The target is an archaeal Roadblock/LAMTOR2 domain-containing protein.

Target sequence: MSQLTEAEANTLAQYLAGITQHTDLEALALVTREGMRLAFSAVPGFDINPDILSAMSAVILQAGNDAVNKLGYNNLLEVVLRGTNAFLLFAAAGRFFLIGASRSIKNLGKTVSVFRYYAGEIAKSYPIQS

Starting minibinder sequence: MREPYFYGEIWLRDSAGRRRHYRFAVHEDERGTYFFIIRRYGDDGDDDYRIPLEPLARRASPPSSPRTRRRVWAAALLALAAFLRALAR

Here is the predicted structure of the unmutated complex.
Amino acid sequence: MSQLTEAEANTLAQYLAGITQHTDLEALALVTREGMRLAFSAVPGFDINPDILSAMSAVILQAGNDAVNKLGYNNLLEVVLRGTNAFLLFAAAGRFFLIGASRSIKNLGKTVSVFRYYAGEIAKSYPIQS
Amino acid sequence: MREPYFYGEIWLRDSAGRRRHYRFAVHEDERGTYFFIIRRYGDDGDDDYRIPLEPLARRASPPSSPRTRRRVWAAALLALAAFLRALAR
Repeated sequence: MSQLTEAEANTLAQYLAGITQHTDLEALALVTREGMRLAFSAVPGFDINPDILSAMSAVILQAGNDAVNKLGYNNLLEVVLRGTNAFLLFAAAGRFFLIGASRSIKNLGKTVSVFRYYAGEIAKSYPIQS
Repeated sequence: MREPYFYGEIWLRDSAGRRRHYRFAVHEDERGTYFFIIRRYGDDGDDDYRIPLEPLARRASPPSSPRTRRRVWAAALLALAAFLRALAR
């Protein structure tokens, strides 16, 4: 049900390639809305735990979406978290969550814009609704 | 011998409905050619699929440059996409 078919995975890999082409992100993940990993890729030496990242994405996006909806602003676009040692980006992407991470980002505004664009393209291809 | 430039994993369901888990990486050989390597989880390694990436190594730029890094990663993910397309037939 929440698993990718081979054809879906092919299309999603192409979207992930687009993100890597245009950003300084060092890790990318695609997860179900329940937090189960569907795809992950990273540069070597970036010590990031993909299971923790995936599980936290659902919690973070649900809380953000609830806040935006309860305040009447609709449609959470993305969440950007900046820790001392890394940036984390989360966005709903239709049936999936898109996650990005990097130890540093040269141009955050551009990175967020590219990340959001691809989350939107994934959402168009894999909408929640039937 | 060398650490891979990029690595990743993907989980999917094949046309028969079976759950599949692939691990993949990009390595550089001694001639400077980048290879995409993909293996189904649990295999003994005899069935590694090695796909040479397109001629990224012909560039004189060092492999560690940010532009080269992004190009290699993008090429690896596109190789993954092509592999998955072939599986989907």

All structures and binding outcomes here are predictions drawn from modeled complexes, with nothing measured.

The first design mutates leucine 84 to phenylalanine in the binder's helix, and it ranks better than the start. Like the leucine, Phe84 rests against Ala9 and Asn10 of the target's helix. The partners are the same, so the likely gain is that a broad ring covers the surface around the small alanine more fully. This becomes the working design.

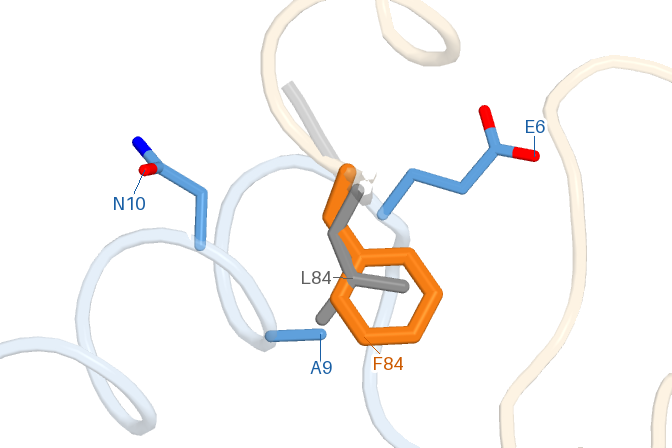
Leucine 84 to phenylalanine, with the old side chain gray, the new one orange, and target Glu6, Ala9 and Asn10 blue. These views use one predicted model apiece and draw its polar contacts as dashes; the text counts only contacts that most of the models share.

Changing leucine 12 to valine, alanine 76 to glycine and alanine 86 to glutamate is predicted to be beneficial. Only position 12, on the binder's first strand, touches the target: leucine reaches Leu4 and Glu6, while valine keeps Glu6. Valine suits a strand, and an unfavorable approach between binder Asp14 and target Glu6 disappears, though no single mutation can be credited. All three are carried forward.

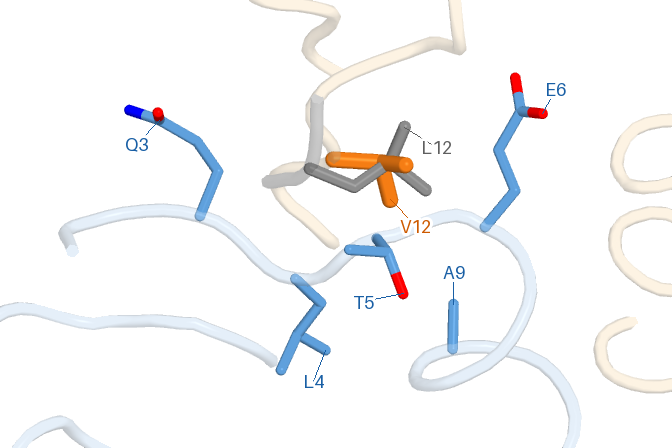
Leucine 12 to valine, near target Gln3, Leu4, Thr5, Glu6 and Ala9.

With tyrosine 5 to lysine and tryptophan 11 to aspartate, the design scores above the working design. In a binder loop, Tyr5 only grazes target Val43 and Pro44, whereas Lys5 forms a salt bridge with Asp47. Binder Tyr7 gains hydrogen bonds to Asp47 and the Gly45 backbone in that same target loop. On the first strand, Asp11 gives up the tryptophan's side-chain contact with target Arg37 and Leu38 but keeps the backbone bond to Leu38. Its negative charge may suit the nearby arginine, although no salt bridge appears. Both mutations join the working design.

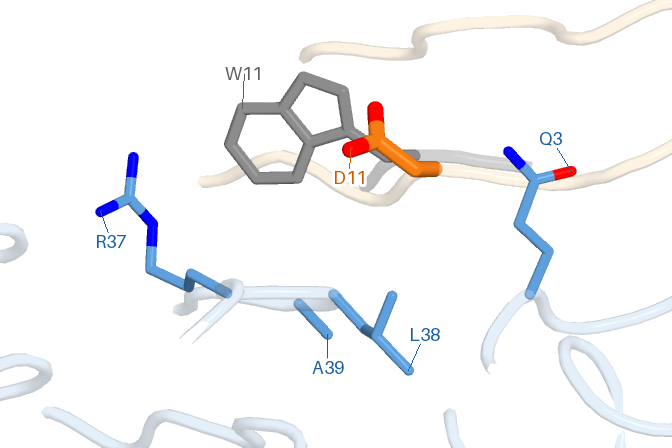
Tryptophan 11 to aspartate, near target Gln3, Arg37, Leu38 and Ala39.

Combining phenylalanine 6 to serine, proline 52 to isoleucine and arginine 85 to lysine gives a poorer predicted binder. Position 52 stays clear of the target, and Lys85 meets target Asn10 as the arginine does. Ser6 touches target Pro44, where Phe6 has no lasting contact, but binder Lys5 loses its salt bridge and Tyr7 leaves target Ala42 and Pro44. That rearrangement may be the cost, and the mutations are dropped.

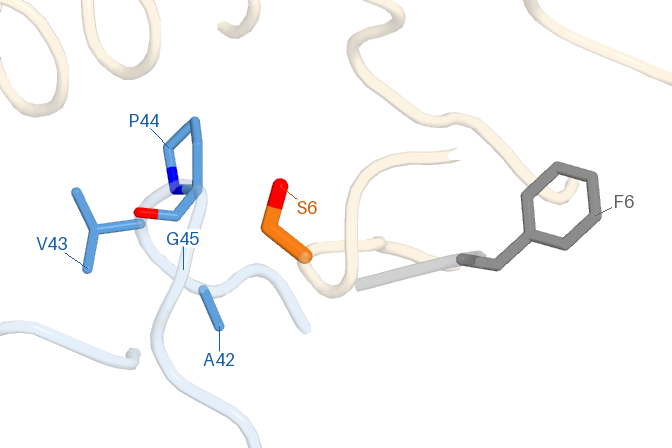
Phenylalanine 6 to serine, with the old binder laid onto the new pose, near target Ala42, Val43, Pro44 and Gly45.

Phenylalanine 6 to serine, paired with glutamate 9 to aspartate, also ranks worse. On the first strand, Asp9 preserves the salt bridge to target Arg37 and the backbone bond to Phe40. Ser6 again meets target Pro44 while binder Tyr7 loses its hold on Ala42, Pro44 and the Gly45 backbone. The repetition suggests that Phe6 helps position its neighbor, so it stays.

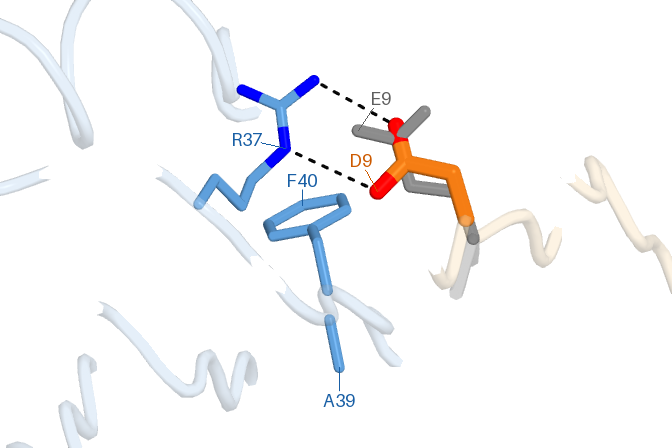
Glutamate 9 to aspartate, near target Arg37, Ala39 and Phe40.

Valine 72 to isoleucine, alone in the binder's helix, is expected to hurt and is not kept. Neither side chain has a stable target contact, so nothing local explains the result. The effect may be indirect, since binder Lys5 loses target Asp47 and Tyr7 shifts from Gly45 toward Phe40, Ser41 and Val43.

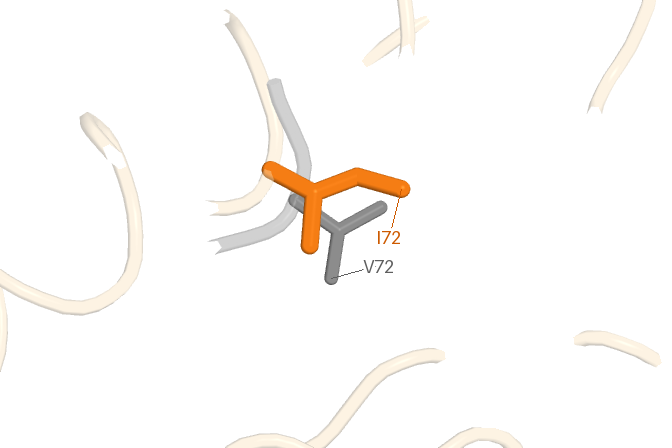
Valine 72 to isoleucine, with no target residue close enough to draw.

Arginine 31 to aspartate with leucine 78 to arginine is predicted to be neutral. Position 31 lies in a loop off the interface. In the helix, Leu78's nonpolar contact with target Ala17 gives way to a hydrogen bond from Arg78 to Gln21, plausibly an even trade. The working design is unchanged.

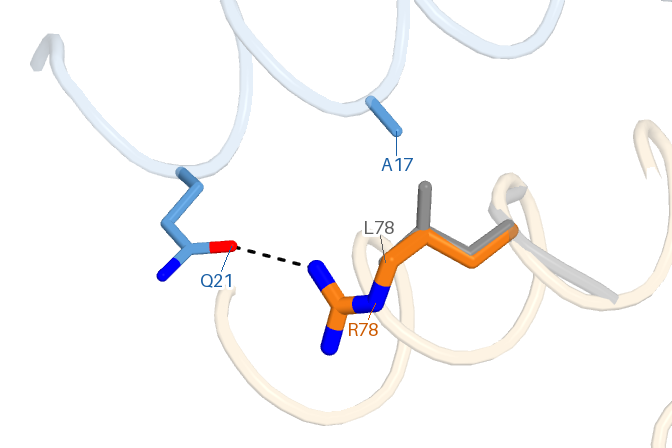
Leucine 78 to arginine, near target Ala17 and Gln21.

Glutamate 9 to aspartate together with arginine 89 to glutamine ranks about the same as the working design. The shorter acid still reaches target Arg37, and the binder's last residue makes no sustained contact in either form. Binder Arg70 loses its salt bridge to target Asp24 at no evident cost. Neither mutation is adopted.

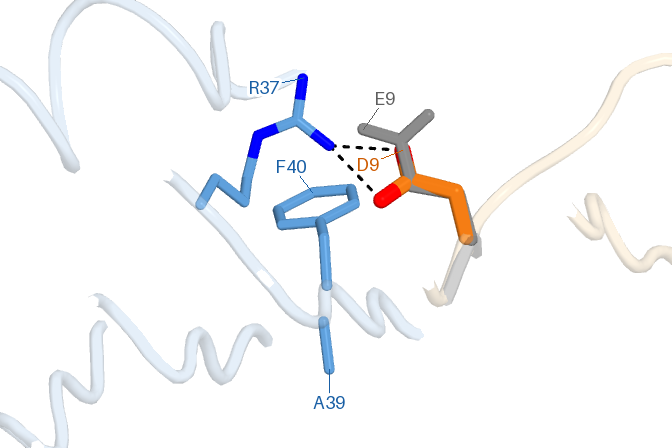
Glutamate 9 to aspartate, beside target Arg37, Ala39 and Phe40.

When glutamate 9 to aspartate accompanies proline 63 to alanine, the design scores level with the working design, which stands. Asp9 retains the glutamate's partners, and loop position 63 does not engage the target. Binder Arg70 trades its salt bridge with target Asp24 for a looser contact and a hydrogen bond to the Leu25 backbone, suggesting that this charge pair is dispensable.

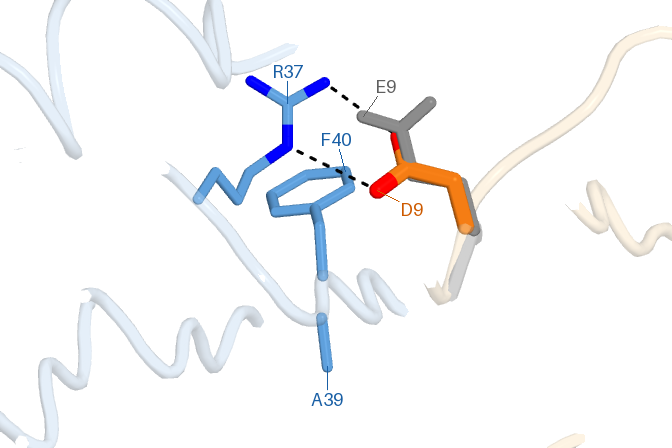
Glutamate 9 to aspartate, with target Arg37, Ala39 and Phe40.

Mutating arginine 13 to glutamate and leucine 87 to phenylalanine is predicted to be deleterious. On the first strand, Glu13 keeps the backbone bond to target Leu4 but loses the arginine's hydrogen bond to Gln3. It also brings negative charge toward the region of target Glu6, which helix position 87 touches as either leucine or phenylalanine. Binder Tyr7 slips from target Ala42 and Gly45 as well, leaving the cause uncertain. Both mutations are set aside.

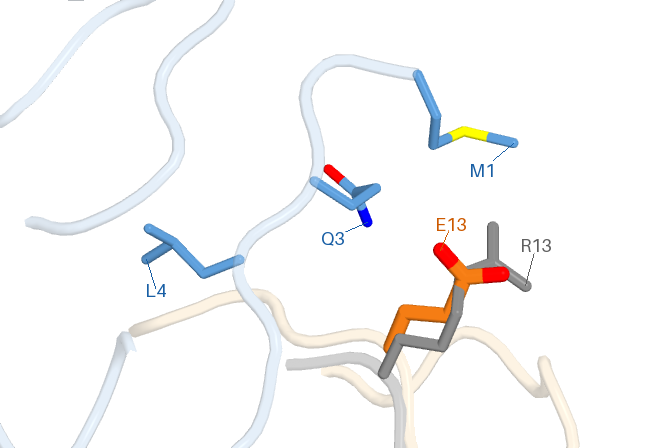
Arginine 13 to glutamate, near target Met1, Gln3 and Leu4.

A design with glutamate 9 to tyrosine, aspartate 11 to asparagine and valine 12 to proline scores below the working design and is discarded. Tyr9 lies against target Arg37, Ala39 and Phe40 but cannot replace the salt bridge. Asn11 adds a hydrogen bond to the Arg37 backbone, while Pro12 loses valine's contact with target Ala9. Removing both acids near the arginine could be costly, as could a proline, which fits poorly in most strands.

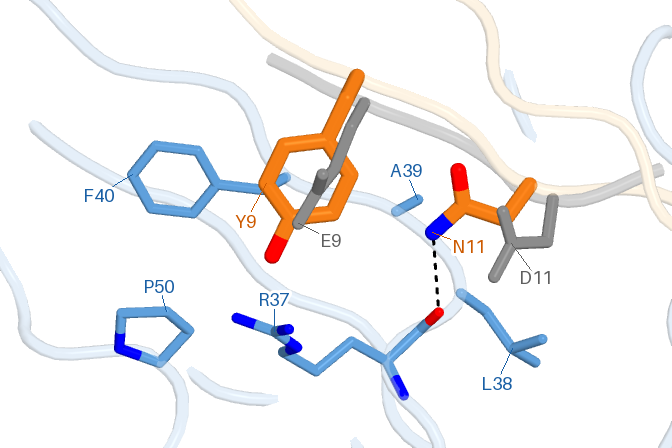
Glutamate 9 to tyrosine and aspartate 11 to asparagine, near target Arg37, Leu38, Ala39, Phe40 and Pro50.

Glutamate 9 to aspartate plus aspartate 11 to asparagine ranks worse, so the working design stands. Asp9 holds the salt bridge to target Arg37, and Asn11 again bonds to that residue's backbone. Since Asp9 is tolerated in other designs, the lost charge at position 11 is the likelier problem. The binder's Lys5 and Tyr7 also loosen from the target loop.

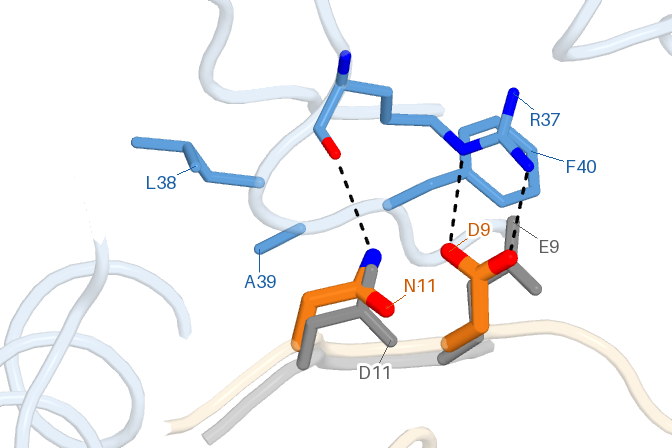
Glutamate 9 to aspartate and aspartate 11 to asparagine, near target Arg37, Leu38, Ala39 and Phe40.

Together, glutamate 9 to isoleucine, arginine 13 to histidine and alanine 88 to isoleucine make a poorer predicted binder. Ile9 exchanges the salt bridge with target Arg37 for a contact with Pro50. His13 preserves the hydrogen bond to target Gln3, and Ile88 meets Glu6 and Ala7 as the alanine does. Losing the acid is a plausible cause, though binder Lys5 and Arg70 lose their salt bridges too. None of the three is retained.

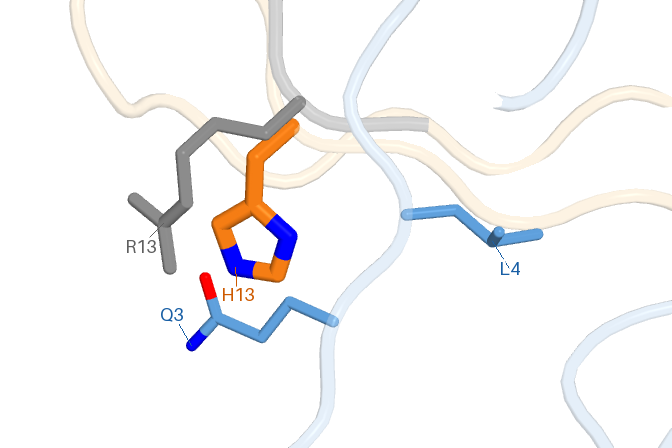
Arginine 13 to histidine, near target Gln3 and Leu4.

Aspartate 11 to tryptophan, a reversion, with alanine 25 to serine is expected to hurt. The ring regains its contact with target Arg37 and Leu38, while position 25, on the second strand, remains off the interface. Although Lys5 is still present, it loses target Asp47, and binder Tyr7 leaves Gly45. This fits a contribution from Asp11 itself, though the serine could share the blame. Both are left behind.

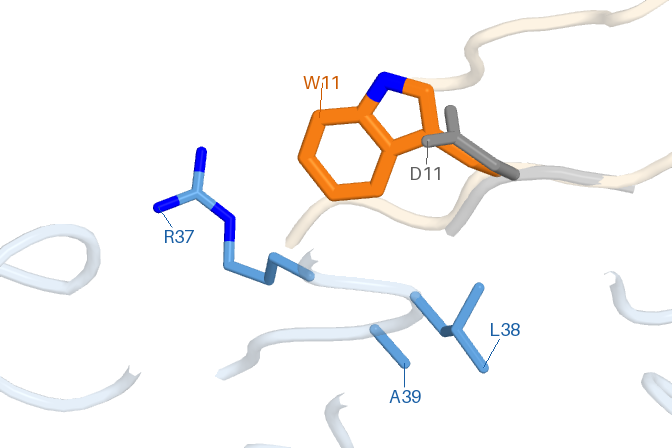
Aspartate 11 to tryptophan, near target Arg37, Leu38 and Ala39.

Arginine 13 to tyrosine and arginine 70 to asparagine jointly score below the working design. Tyr13 leans against target Gln3 without the former hydrogen bond. In the helix, Arg70 spans target Thr20 and Val43, bonds to the Thr23 backbone and pairs with Asp24. The shorter Asn70 makes only backbone bonds, to Thr20, Thr23 and Leu25. Either mutation may be responsible, and both arginines stay.

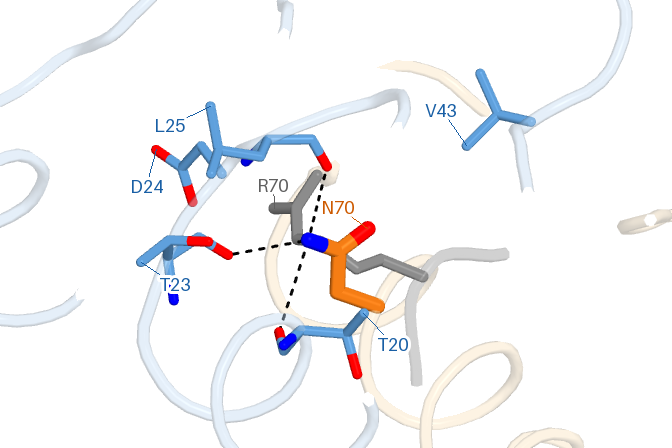
Arginine 70 to asparagine, near target Thr20, Thr23, Asp24, Leu25 and Val43.

With arginine 70 to histidine and phenylalanine 84 to lysine, the design ranks far worse and is dropped. His70 bonds to the target backbone at Thr20 and Thr23 and touches Asp24 without a salt bridge. Lys84 only brushes target Asn10, abandoning the surface that the ring covers at Glu6 and Ala9. Given the first design, losing that nonpolar cover probably matters, although the two mutations are not separated.

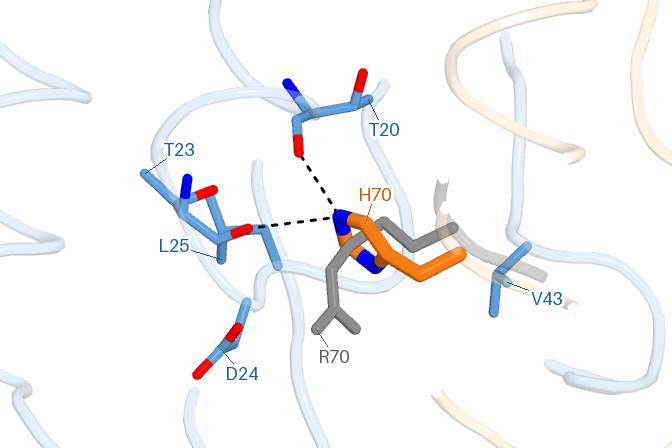
Arginine 70 to histidine, near target Thr20, Thr23, Asp24, Leu25 and Val43.

Arginine 13 to tyrosine, phenylalanine 24 to isoleucine and leucine 77 to glutamine yield a much poorer predicted binder. Tyr13 again lacks the hydrogen bond to target Gln3, and Ile24, on the second strand, loses a faint contact with Phe40. Gln77 still lies against target Leu16 and Ala17 and adds hydrogen bonds to Thr20 and Ser41. These may not repay the cost of burying an amide on a hydrophobic patch, and removing Phe24 could also disturb the binder's core. The set is not carried forward.

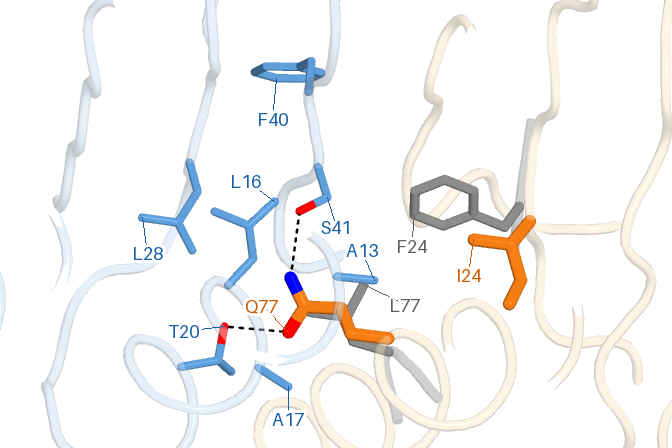
Leucine 77 to glutamine and phenylalanine 24 to isoleucine, near target Ala13, Leu16, Ala17, Thr20, Leu28, Phe40 and Ser41.

On its own, arginine 85 to lysine is predicted to be neutral and is not adopted. Both long, basic side chains reach from the helix to target Asn10. The earlier decline involving this mutation therefore more likely comes from Ser6 or Ile52.

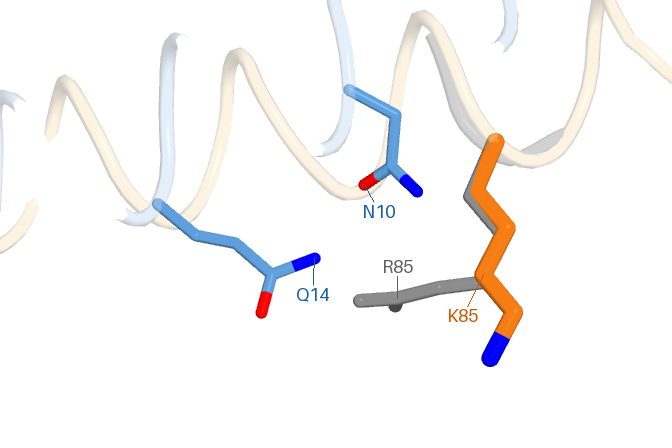
Arginine 85 to lysine, near target Asn10 and Gln14.

Glutamate 9 to aspartate alone ranks level with the working design, which keeps its glutamate. The salt bridge to target Arg37 and the backbone bond to Phe40 persist, so charge seems to matter more than length. This strengthens the case against Ser6 and Asn11, each of which ranks worse when paired with Asp9.

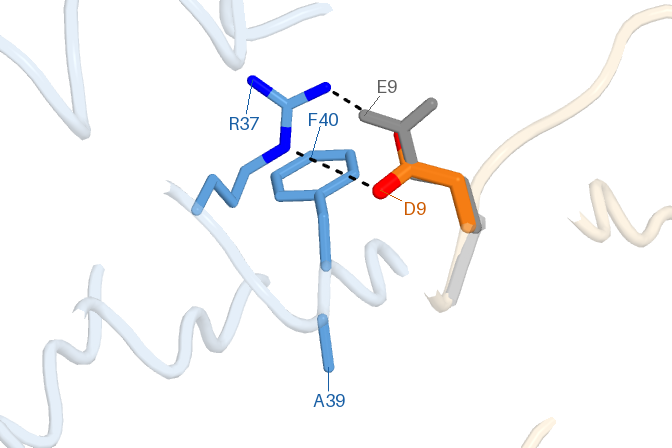
Glutamate 9 to aspartate, shown with target Arg37, Ala39 and Phe40.

The best design overall is the third, which ranks far better than the start and has a confidently predicted interface. It carries Lys5, Asp11, Val12, Gly76, Phe84 and Glu86.

Final sequence: MREPKFYGEIDVRDSAGRRRHYRFAVHEDERGTYFFIIRRYGDDGDDDYRIPLEPLARRASPPSSPRTRRRVWAAGLLALAAFFRELAR

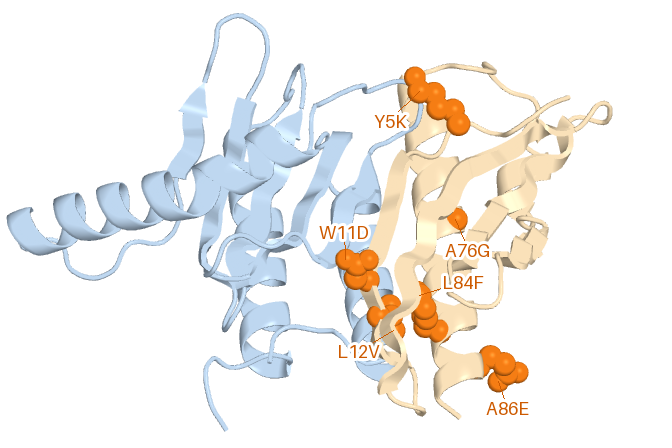
The final complex, with the target pale blue, the binder pale orange and side chains that differ from the start as orange spheres.

The predictions favor a binder that pairs one strand with the target and lays a helix along the target's helix. On the strand, binder positions 7, 9, 11 and 13 make backbone bonds to target Ala42, Phe40, Leu38 and Leu4. Position 9 appears to need an acid of either length for target Arg37, with aspartate preferred at 11, nonpolar Ile10 and Val12 alongside, and arginine at 13 facing Gln3. Binder Lys5 and Tyr7 hold the target loop around Gly45 and Asp47. That grip loosens in most designs that rank worse, even after distant mutations, so it is worth checking after any change.

On the binder's helix, the predictions favor an aromatic ring at 84 over target Ala9 and Asn10, and leucine at 77 against Leu16 and Ala17. Trp73, never varied, bonds to target Ser41, and Arg70 reaches toward Thr23 and Asp24. Positions 78 and 85 tolerate arginine and lysine, respectively. The changes to avoid, mostly inferred from combined mutations, are polar or charged side chains at 77 and 84, loss of the acids at 9 and 11, proline at 12 and serine at 6. Even isoleucine at 72, off the interface, is predicted to hurt.